The binder covers a patch on a host attachment protein from Pseudomonadota where the target's two chain ends meet a nearby loop, bordered by parts of helices and a strand. This surface offers both nonpolar side chains and exposed backbone. The binder is a helical minibinder of 81 residues. All structures and binding effects described here are predicted, not measured.

Target sequence: MVITWILVANASLAKLYANLGPNKGLTLVKELIHPESRRKNSELVTDRPGTMASVGNGQGSAQPQTLPKTHEAKLFAQQIAQELYLGRAKNEFSRAIVFAPPAFMGMLNAVLDTPTAQLITDRFEKDYTKESEPVLRERLGACLFL

Starting binder: QEEREREEYKQLMREFSEFRQRQIKRYQKASPAQRRQIARETVKEIRSFMKRYEALKSKSSDAEQLRNRLEGSEEEFLEVQ

The predicted pose of the binder on its target:
């Protein structure tokens, strides 16, 4: 029996599902939330006088150095990597599938230990955290017998 | 030569992916009695794909990925057989 973990994540939210074997569907195992990835850049942009003229249109077009937002995303990636490491170390899964947008996928790959990363058989560089479970199941049908 | 190996792997992977998806849908739409037969037939076909894989002389990383998918799918259909 192959137990597969399915991670669906972005920089602020991660959902971890398990498939316990063929035709067994998905079970949500854990949900991780890191709202700090969203607030810190908004706070910085609000405090800068030069970006105030852009608030109506261009708060997003005011492109400050976002090291604090990137730092929070890396912290969240490390938290997720720890969960995957612990699950592997406890033999809770033998295969993983990961969905994450490209930048966050890169952060995850940079912090995963090699044995854990080797269990990831499929990587999809898209944010599925807002999709319903049926939509996720349809996408997973390419690589899982759900 | 490496490009040829890559193309042989890609074609076999595409054929297997399409076959696998068809078989999963057949299985899930079938009655319980028919499911066992579909699973047995599917295992036999996966093993035929494995022989085609073994006949390829490719040792690329793409070929290793195909081997893993073939072995994983065989295990899945054996489990539901």
């Amino acid at each position: 029996m192959v137990i597969t973990w399915i991670l669906v994540a972005n920089a602020s939210l991660a959902k971890l599902y398990a498939n316990l074997g063929p035709n067994k569907g998905l079970t949500l195992v854990k949900e991780l939330i890191h709202p700090e990835s969203r607030r810190k850049n908004s706070e910085l942009v609000t405090d800068r006088p030069g970006t105030m003229a852009s608030v109506g249109n261009g708060q997003g077009s005011a492109q400050p150095q976002t090291l604090p937002k990137t730092h929070e995303a890396k912290l969240f990636a490390q938290q997720i990597a720890q969960e995957l490491y612990l699950g592997r170390a406890k033999n809770e899964f033998s295969r993983a599938i990961v969905f994450a947008p490209p930048a966050f996928m890169g952060m995850l790959n940079a912090v995963l230990d090699t044995p854990t990363a080797q269990l990831i058989t499929d990587r999809f560089e898209k944010d599925y955290t807002k999709e319903s479970e049926p939509v996720l199941r349809e996408r997973l049908g390419a690589c899982l017998f759900l | 030569q490496e490009e040829r190996e890559r193309e042989e792997y890609k074609q076999l992977m595409r054929e297997f992916s399409e076959f696998r998806q068809r078989q999963i849908k057949r299985y899930q739409k079938a009655s319980p009695a028919q499911r066992r037969q579909i699973a047995r037939e599917t295992v036999k076909e996966i093993r035929s794909f494995m022989k085609r894989y073994e006949a390829l002389k490719s040792k690329s990383s793409d070929a290793e990925q195909l081997r893993n998918r073939l072995e994983g799918s065989e295990e899945e259909f054996l489990e539901v057989q």

Each mutant is compared with the parent, the best design so far. Target residues are marked as such; all others belong to the binder.

## Mutant 1

Q: In helix 3, E76 contacts target P22 and F145, and F77 also meets target F145. What does E76A+F77L do?

A: Predicted binding is unchanged. The binder shifts, with A76 against target V2 and P22, and L77 still against target F145. Smaller nonpolar side chains seem tolerable here.

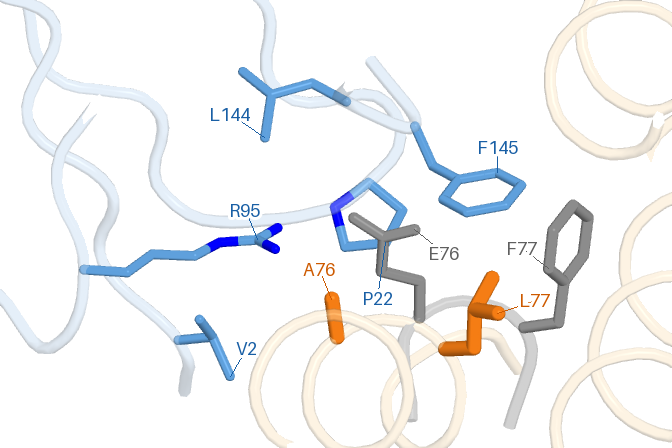
E76A+F77L beside target V2, P22, R95 and F145, with old side chains gray, new ones orange and target residues blue. The close-ups each come from a single predicted structure, whose polar contacts are dashed; the text follows the consensus of the predictions, so the two can differ.

## Mutant 2

Q: R35, in helix 2, grazes target N23, while F77 rests on target F145. How does R35K+F77Y fare?

A: The pair is predicted to be neutral. K35 makes no lasting contact, and Y77 stays on target F145, apparently doing the old ring's job.

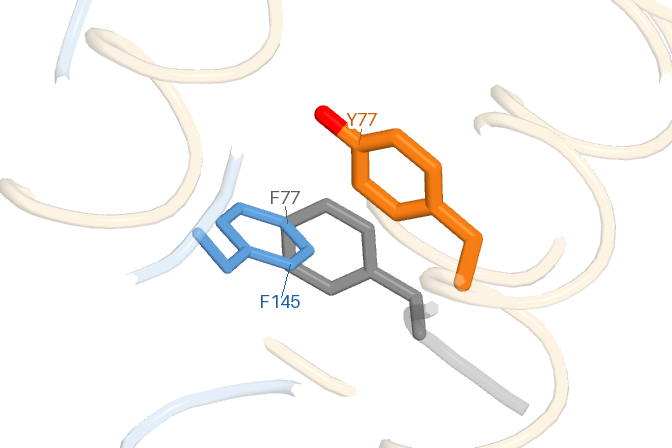
F77Y beside target F145.

## Mutant 3

Q: R20, in helix 1, hydrogen-bonds to the backbone of target G141 and A142 and touches target C143. E76 meets target P22 and F145. What follows from R20Y+E76D?

A: It is expected to reduce affinity. The complex cannot be modelled reliably, so contacts cannot show which edit is responsible.

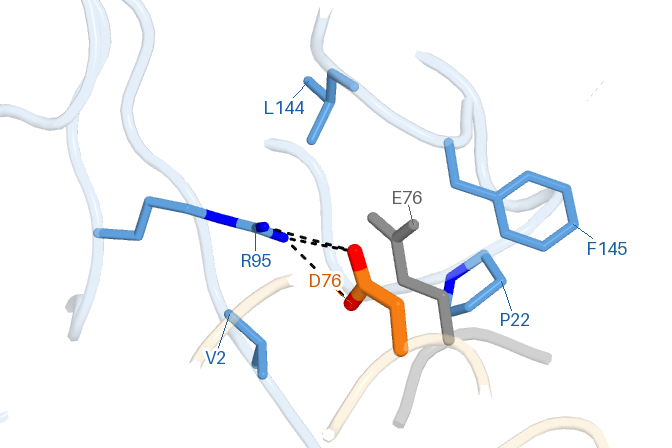
E76D near target V2, P22, R95 and F145.

## Mutant 4

Q: R20 lies along target G141 to C143, and E79, in helix 3, touches target M1 and P22. What about R20Q+E79L?

A: Predicted binding is greatly reduced, and the binder's placement is uncertain. Losing arginine's reach toward the target backbone may contribute, but the edits are not separated.

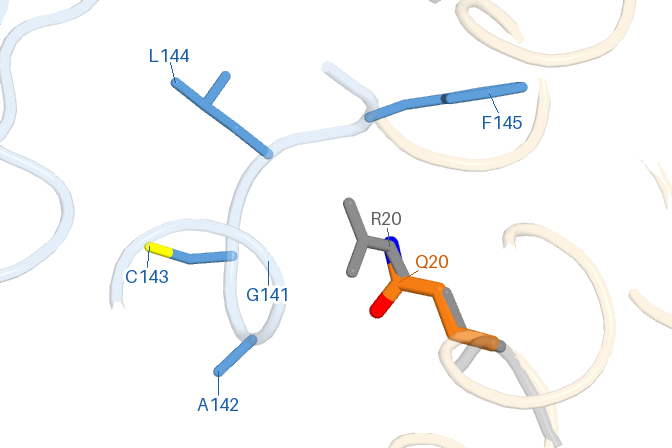
R20Q laid onto the parent's pose, beside target G141 to F145.

## Mutant 5

Q: F77 rests against target F145. What does F77M do alone?

A: It is predicted to boost binding greatly, and this mutant becomes the parent. M77 keeps the contact while the binder shifts, bringing Q23 to target F145, I24 to target A142, and R20 near the like-charged target R95. R69 loses its salt bridge to target D122. Flexible, unbranched methionine may allow a fit that rings and leucine do not.

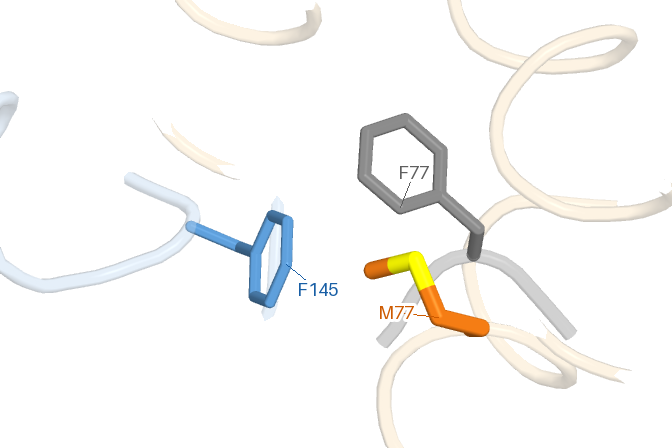
F77M beside target F145.

## Mutant 6

Q: Y27, in helix 1, hydrogen-bonds to target N23 and leans on target F145. How does Y27R fare?

A: It is predicted to be strongly deleterious. No reliable arrangement emerges; a charged side chain is probably a poor substitute for a ring against target F145.

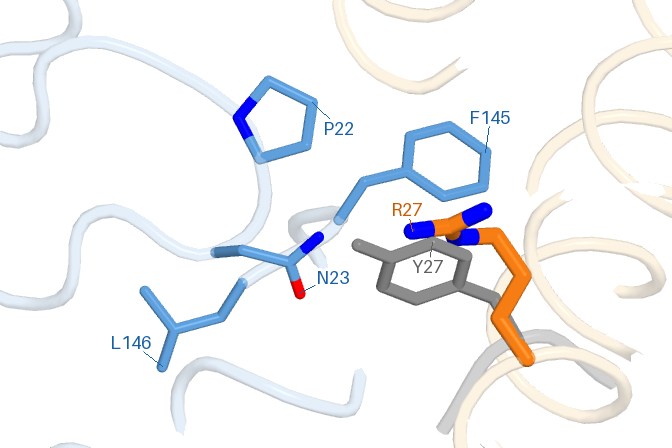
Y27R laid onto the parent's pose, near target P22, N23, F145 and L146.

## Mutant 7

Q: S73, in helix 3, has no consistent target partner. What does S73F do?

A: Predicted binding is reduced. F73 finds no partner either, but the binder moves, separating Q23 from target F145 and I24 from target A142. The added bulk may disturb the fit indirectly.

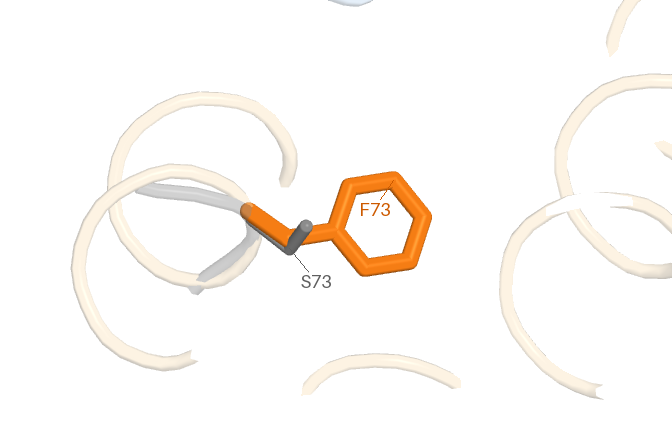
S73F, with the parent laid onto the new pose and no target residue close enough to draw.

## Mutant 8

Q: E64, also in helix 3, likewise lacks a stable contact. What about E64L+S73F?

A: The pair is expected to reduce affinity sharply. L64 reaches target Q118, but the binder shifts and again loses those Q23 and I24 contacts. The new contact apparently cannot compensate.

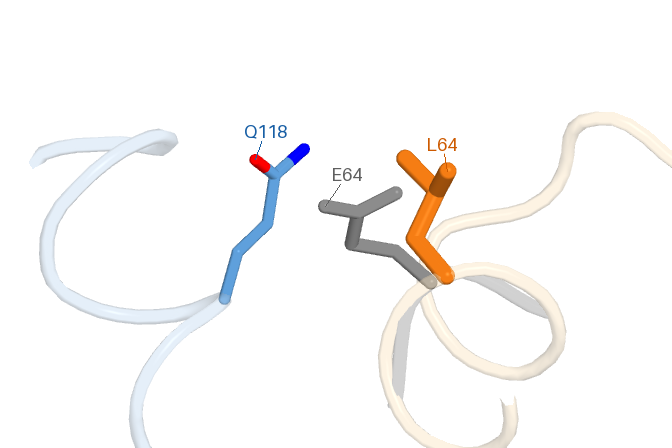
E64L beside target Q118, with the parent laid onto the new pose.

## Mutant 9

Q: S61, in helix 3, only brushes target Q118. What does S61G do?

A: It is predicted to diminish binding greatly. G61 makes no lasting contact, and others rearrange, with E76 leaving target V2. Glycine may loosen the helix, though the contacts do not explain so large an effect.

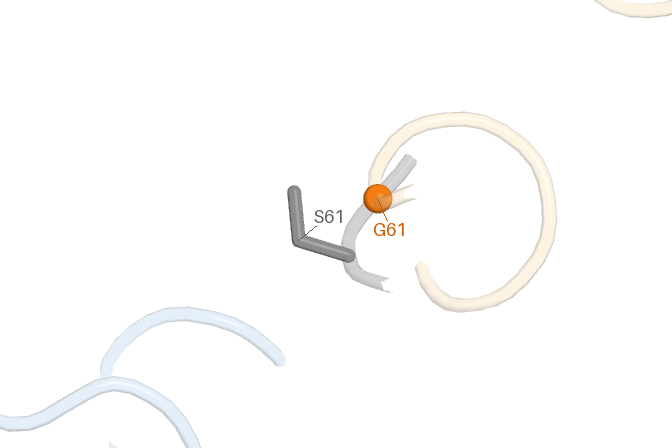
S61G, with the parent laid onto the new pose and no target residue close enough to draw.

## Mutant 10

Q: In helix 1, E7 has no regular target contact and Q28 touches target G141. How does E7R+Q28N fare?

A: Predicted binding is improved, and both edits are carried forward. N28 hydrogen-bonds to the backbone of target G141, L144 and L146, Y27 gains target P22, and R7 stays unengaged. The shorter amide plausibly suits this backbone, though neither edit is tested alone.

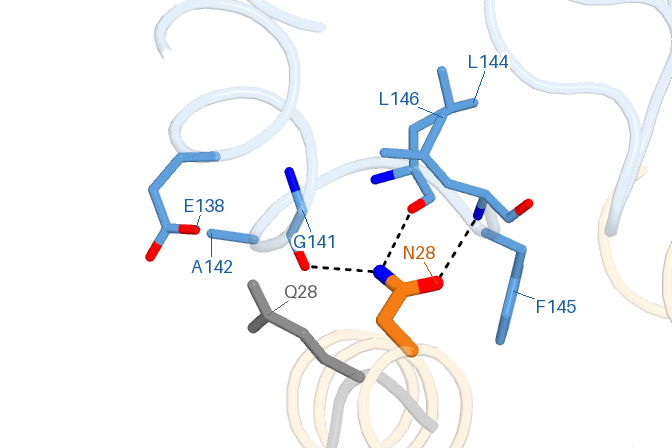
Q28N near target G141, A142, L144, F145 and L146.

## Mutant 11

Q: I24, in helix 1, lies across target A142 to F145. E79 touches target M1 and hydrogen-bonds to its backbone. What follows from I24L+E79G?

A: The pair is predicted to be strongly deleterious. L24 loses target A142, G79 releases target M1, and E76 leaves target P22. Altered branching at 24 and the missing side chain at 79 could both contribute.

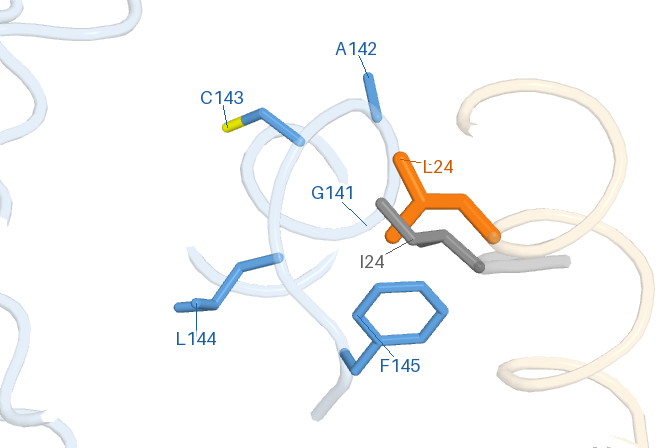
I24L beside target G141 to F145.

## Mutant 12

Q: E64 still lacks a stable target contact. What does E64L do alone?

A: Predicted binding is unchanged, and L64 is equally unengaged. This suggests that mutant 8 suffers from S73F or the combination, although the parents differ.

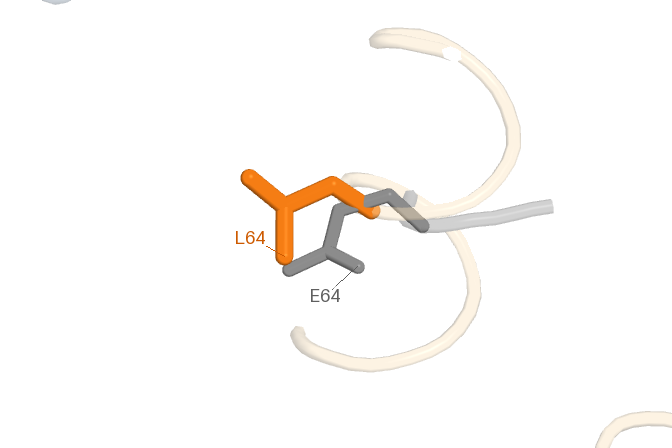
E64L, with no target residue close enough to draw.

## Mutant 13

Q: Y27 now touches target P22 and F145 while hydrogen-bonding to target N23. How does Y27R fare in this parent?

A: It is again expected to reduce affinity greatly, leaving no dependable model of the complex. The repeat supports a need for a ring here.

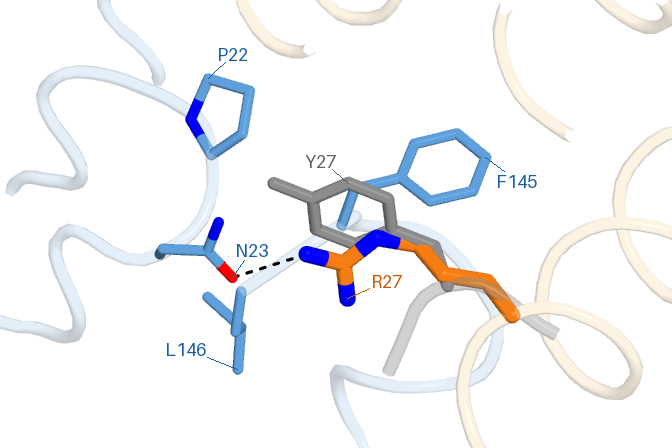
Y27R near target P22, N23, F145 and L146.

## Mutant 14

Q: R20 hydrogen-bonds to the backbone of target C143 and sits near the positive target R95. What does R20Q do?

A: It is predicted to diminish binding. Q20 only skims target F145. Arginine's reach and hydrogen bond seem to outweigh any repulsion.

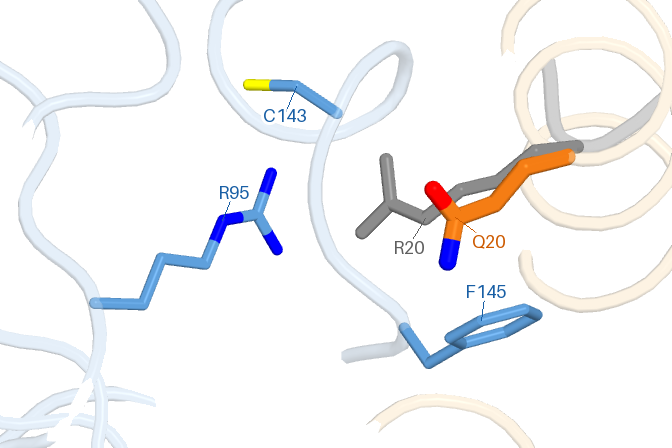
R20Q near target R95, C143 and F145.

## Mutant 15

Q: Y27 contacts target P22, N23 and F145, while G72, in helix 3, grazes target V2. What about Y27W+G72V?

A: The pair is expected to enhance affinity, and both edits join the parent. W27 covers the same residues without the hydrogen bond, and V72 nestles against target V2 and S94. Q65 and R69 gain target Q118 and T121 respectively, while N28 loses its bonds to target L144 and L146. Added nonpolar surface may explain the gain.

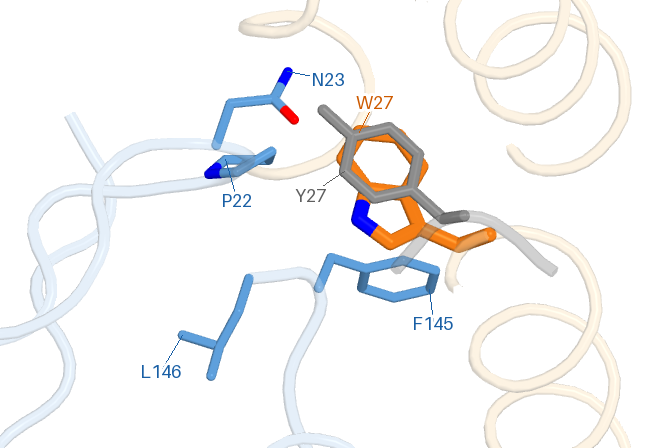
Y27W near target P22, N23, F145 and L146.

## Mutant 16

Q: W27 covers target P22, N23 and F145. E76 touches target V2 and P22 and forms a salt bridge with target R95. What does W27Y+E76Q do?

A: Predicted binding is greatly reduced. Y27 restores the hydrogen bond to target N23, and Q76 keeps its packing but loses the salt bridge. The lost charge is a likely cause; E76A was tolerated in mutant 1, whose parent lacked this bridge.

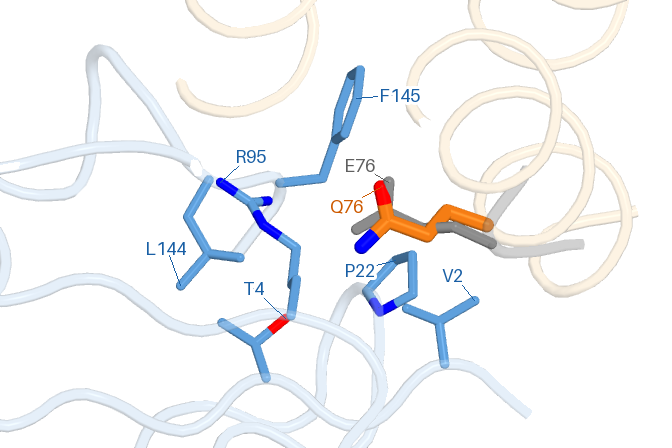
E76Q near target V2, P22, R95 and F145.

## Mutant 17

Q: W27 has those same partners, and K59, in a loop, has no persistent one. How does W27Y+K59S fare?

A: It is predicted to be neutral, so the parent stays. Y27 bonds to target N23, N28 regains its lost backbone bonds, and S59 is unengaged. Unless K59S masks a loss, either ring serves, pointing to G72V in mutant 15 and E76Q in mutant 16.

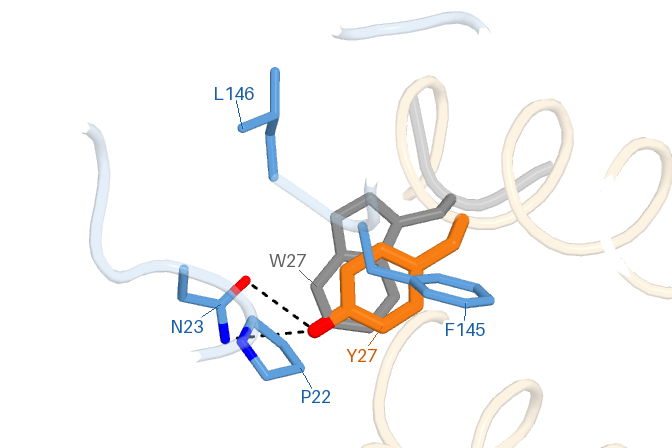
W27Y near target P22, N23, F145 and L146.

## Mutant 18

Q: I24 spans target A142 to F145, and E76 pairs with target R95 beside target V2 and P22. What follows from I24L+E76Q?

A: The pair is predicted to be deleterious. L24 loses target A142, and Q76 keeps only target V2. The broken salt bridge probably matters, but contacts do not explain why the loss is milder than in mutant 16.

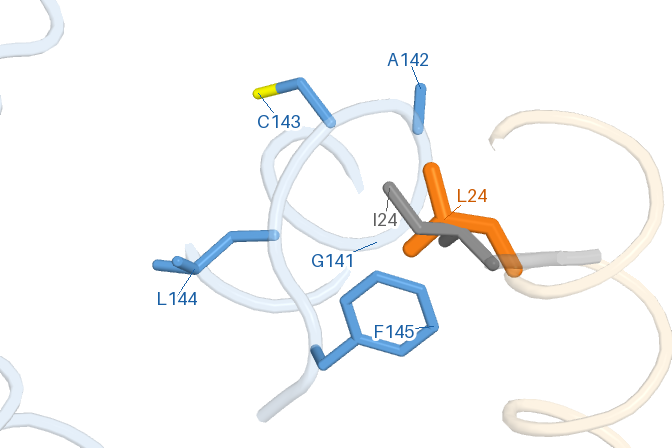
I24L beside target G141 to F145.

## Mutant 19

Q: N28 hydrogen-bonds to the backbone of target G141, and S61 brushes target Q118. What does N28T+S61Y do?

A: Predicted binding is unchanged. T28 preserves the bond, and Y61 settles against target T114 and Q118, while Q65 loses its bond to the backbone of target Q118. Gains and losses may cancel.

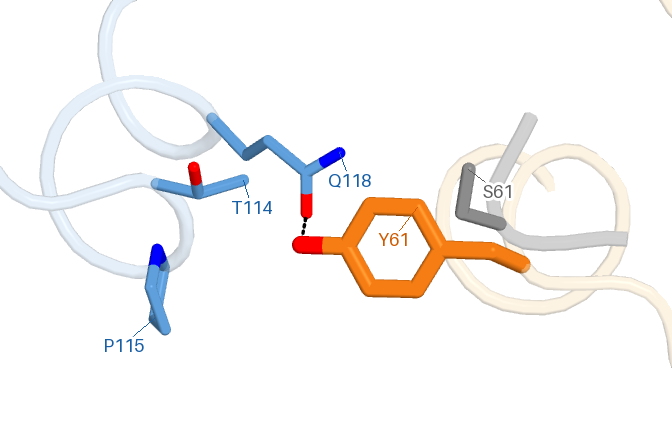
S61Y near target T114, P115 and Q118.

## What this target wants

The best design is mutant 15, carrying E7R+Y27W+Q28N+G72V+F77M. Its interface is confidently modelled, and predicted binding is greatly improved over the start.

Final binder: QEERERREYKQLMREFSEFRQRQIKRWNKASPAQRRQIARETVKEIRSFMKRYEALKSKSSDAEQLRNRLEVSEEEMLEVQ

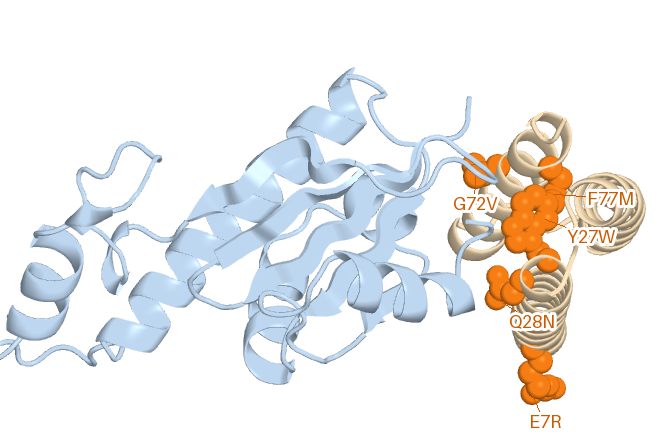
The final complex, with the target pale blue, the binder pale orange and side chains that differ from the start as orange spheres.

The predictions favor a nonpolar cluster around target F145 and P22: tryptophan or tyrosine at binder position 27, flexible methionine at 77, and probably isoleucine at 24, although leucine there is never tested alone. Along the target's exposed C-terminal backbone, they favor long-reaching arginine at 20 and a short hydrogen-bonding side chain, asparagine or threonine, at 28.

On helix 3, paired edits suggest valine at 72 against target V2 and S94, glutamate at 76 opposite target R95, and glutamate at 79 at the target's N-terminus. The predictions disfavor arginine at 27, glutamine at 20 and probably at 76, phenylalanine at 73 and glycine at 61. Those last two positions deserve care even though they hardly meet the target.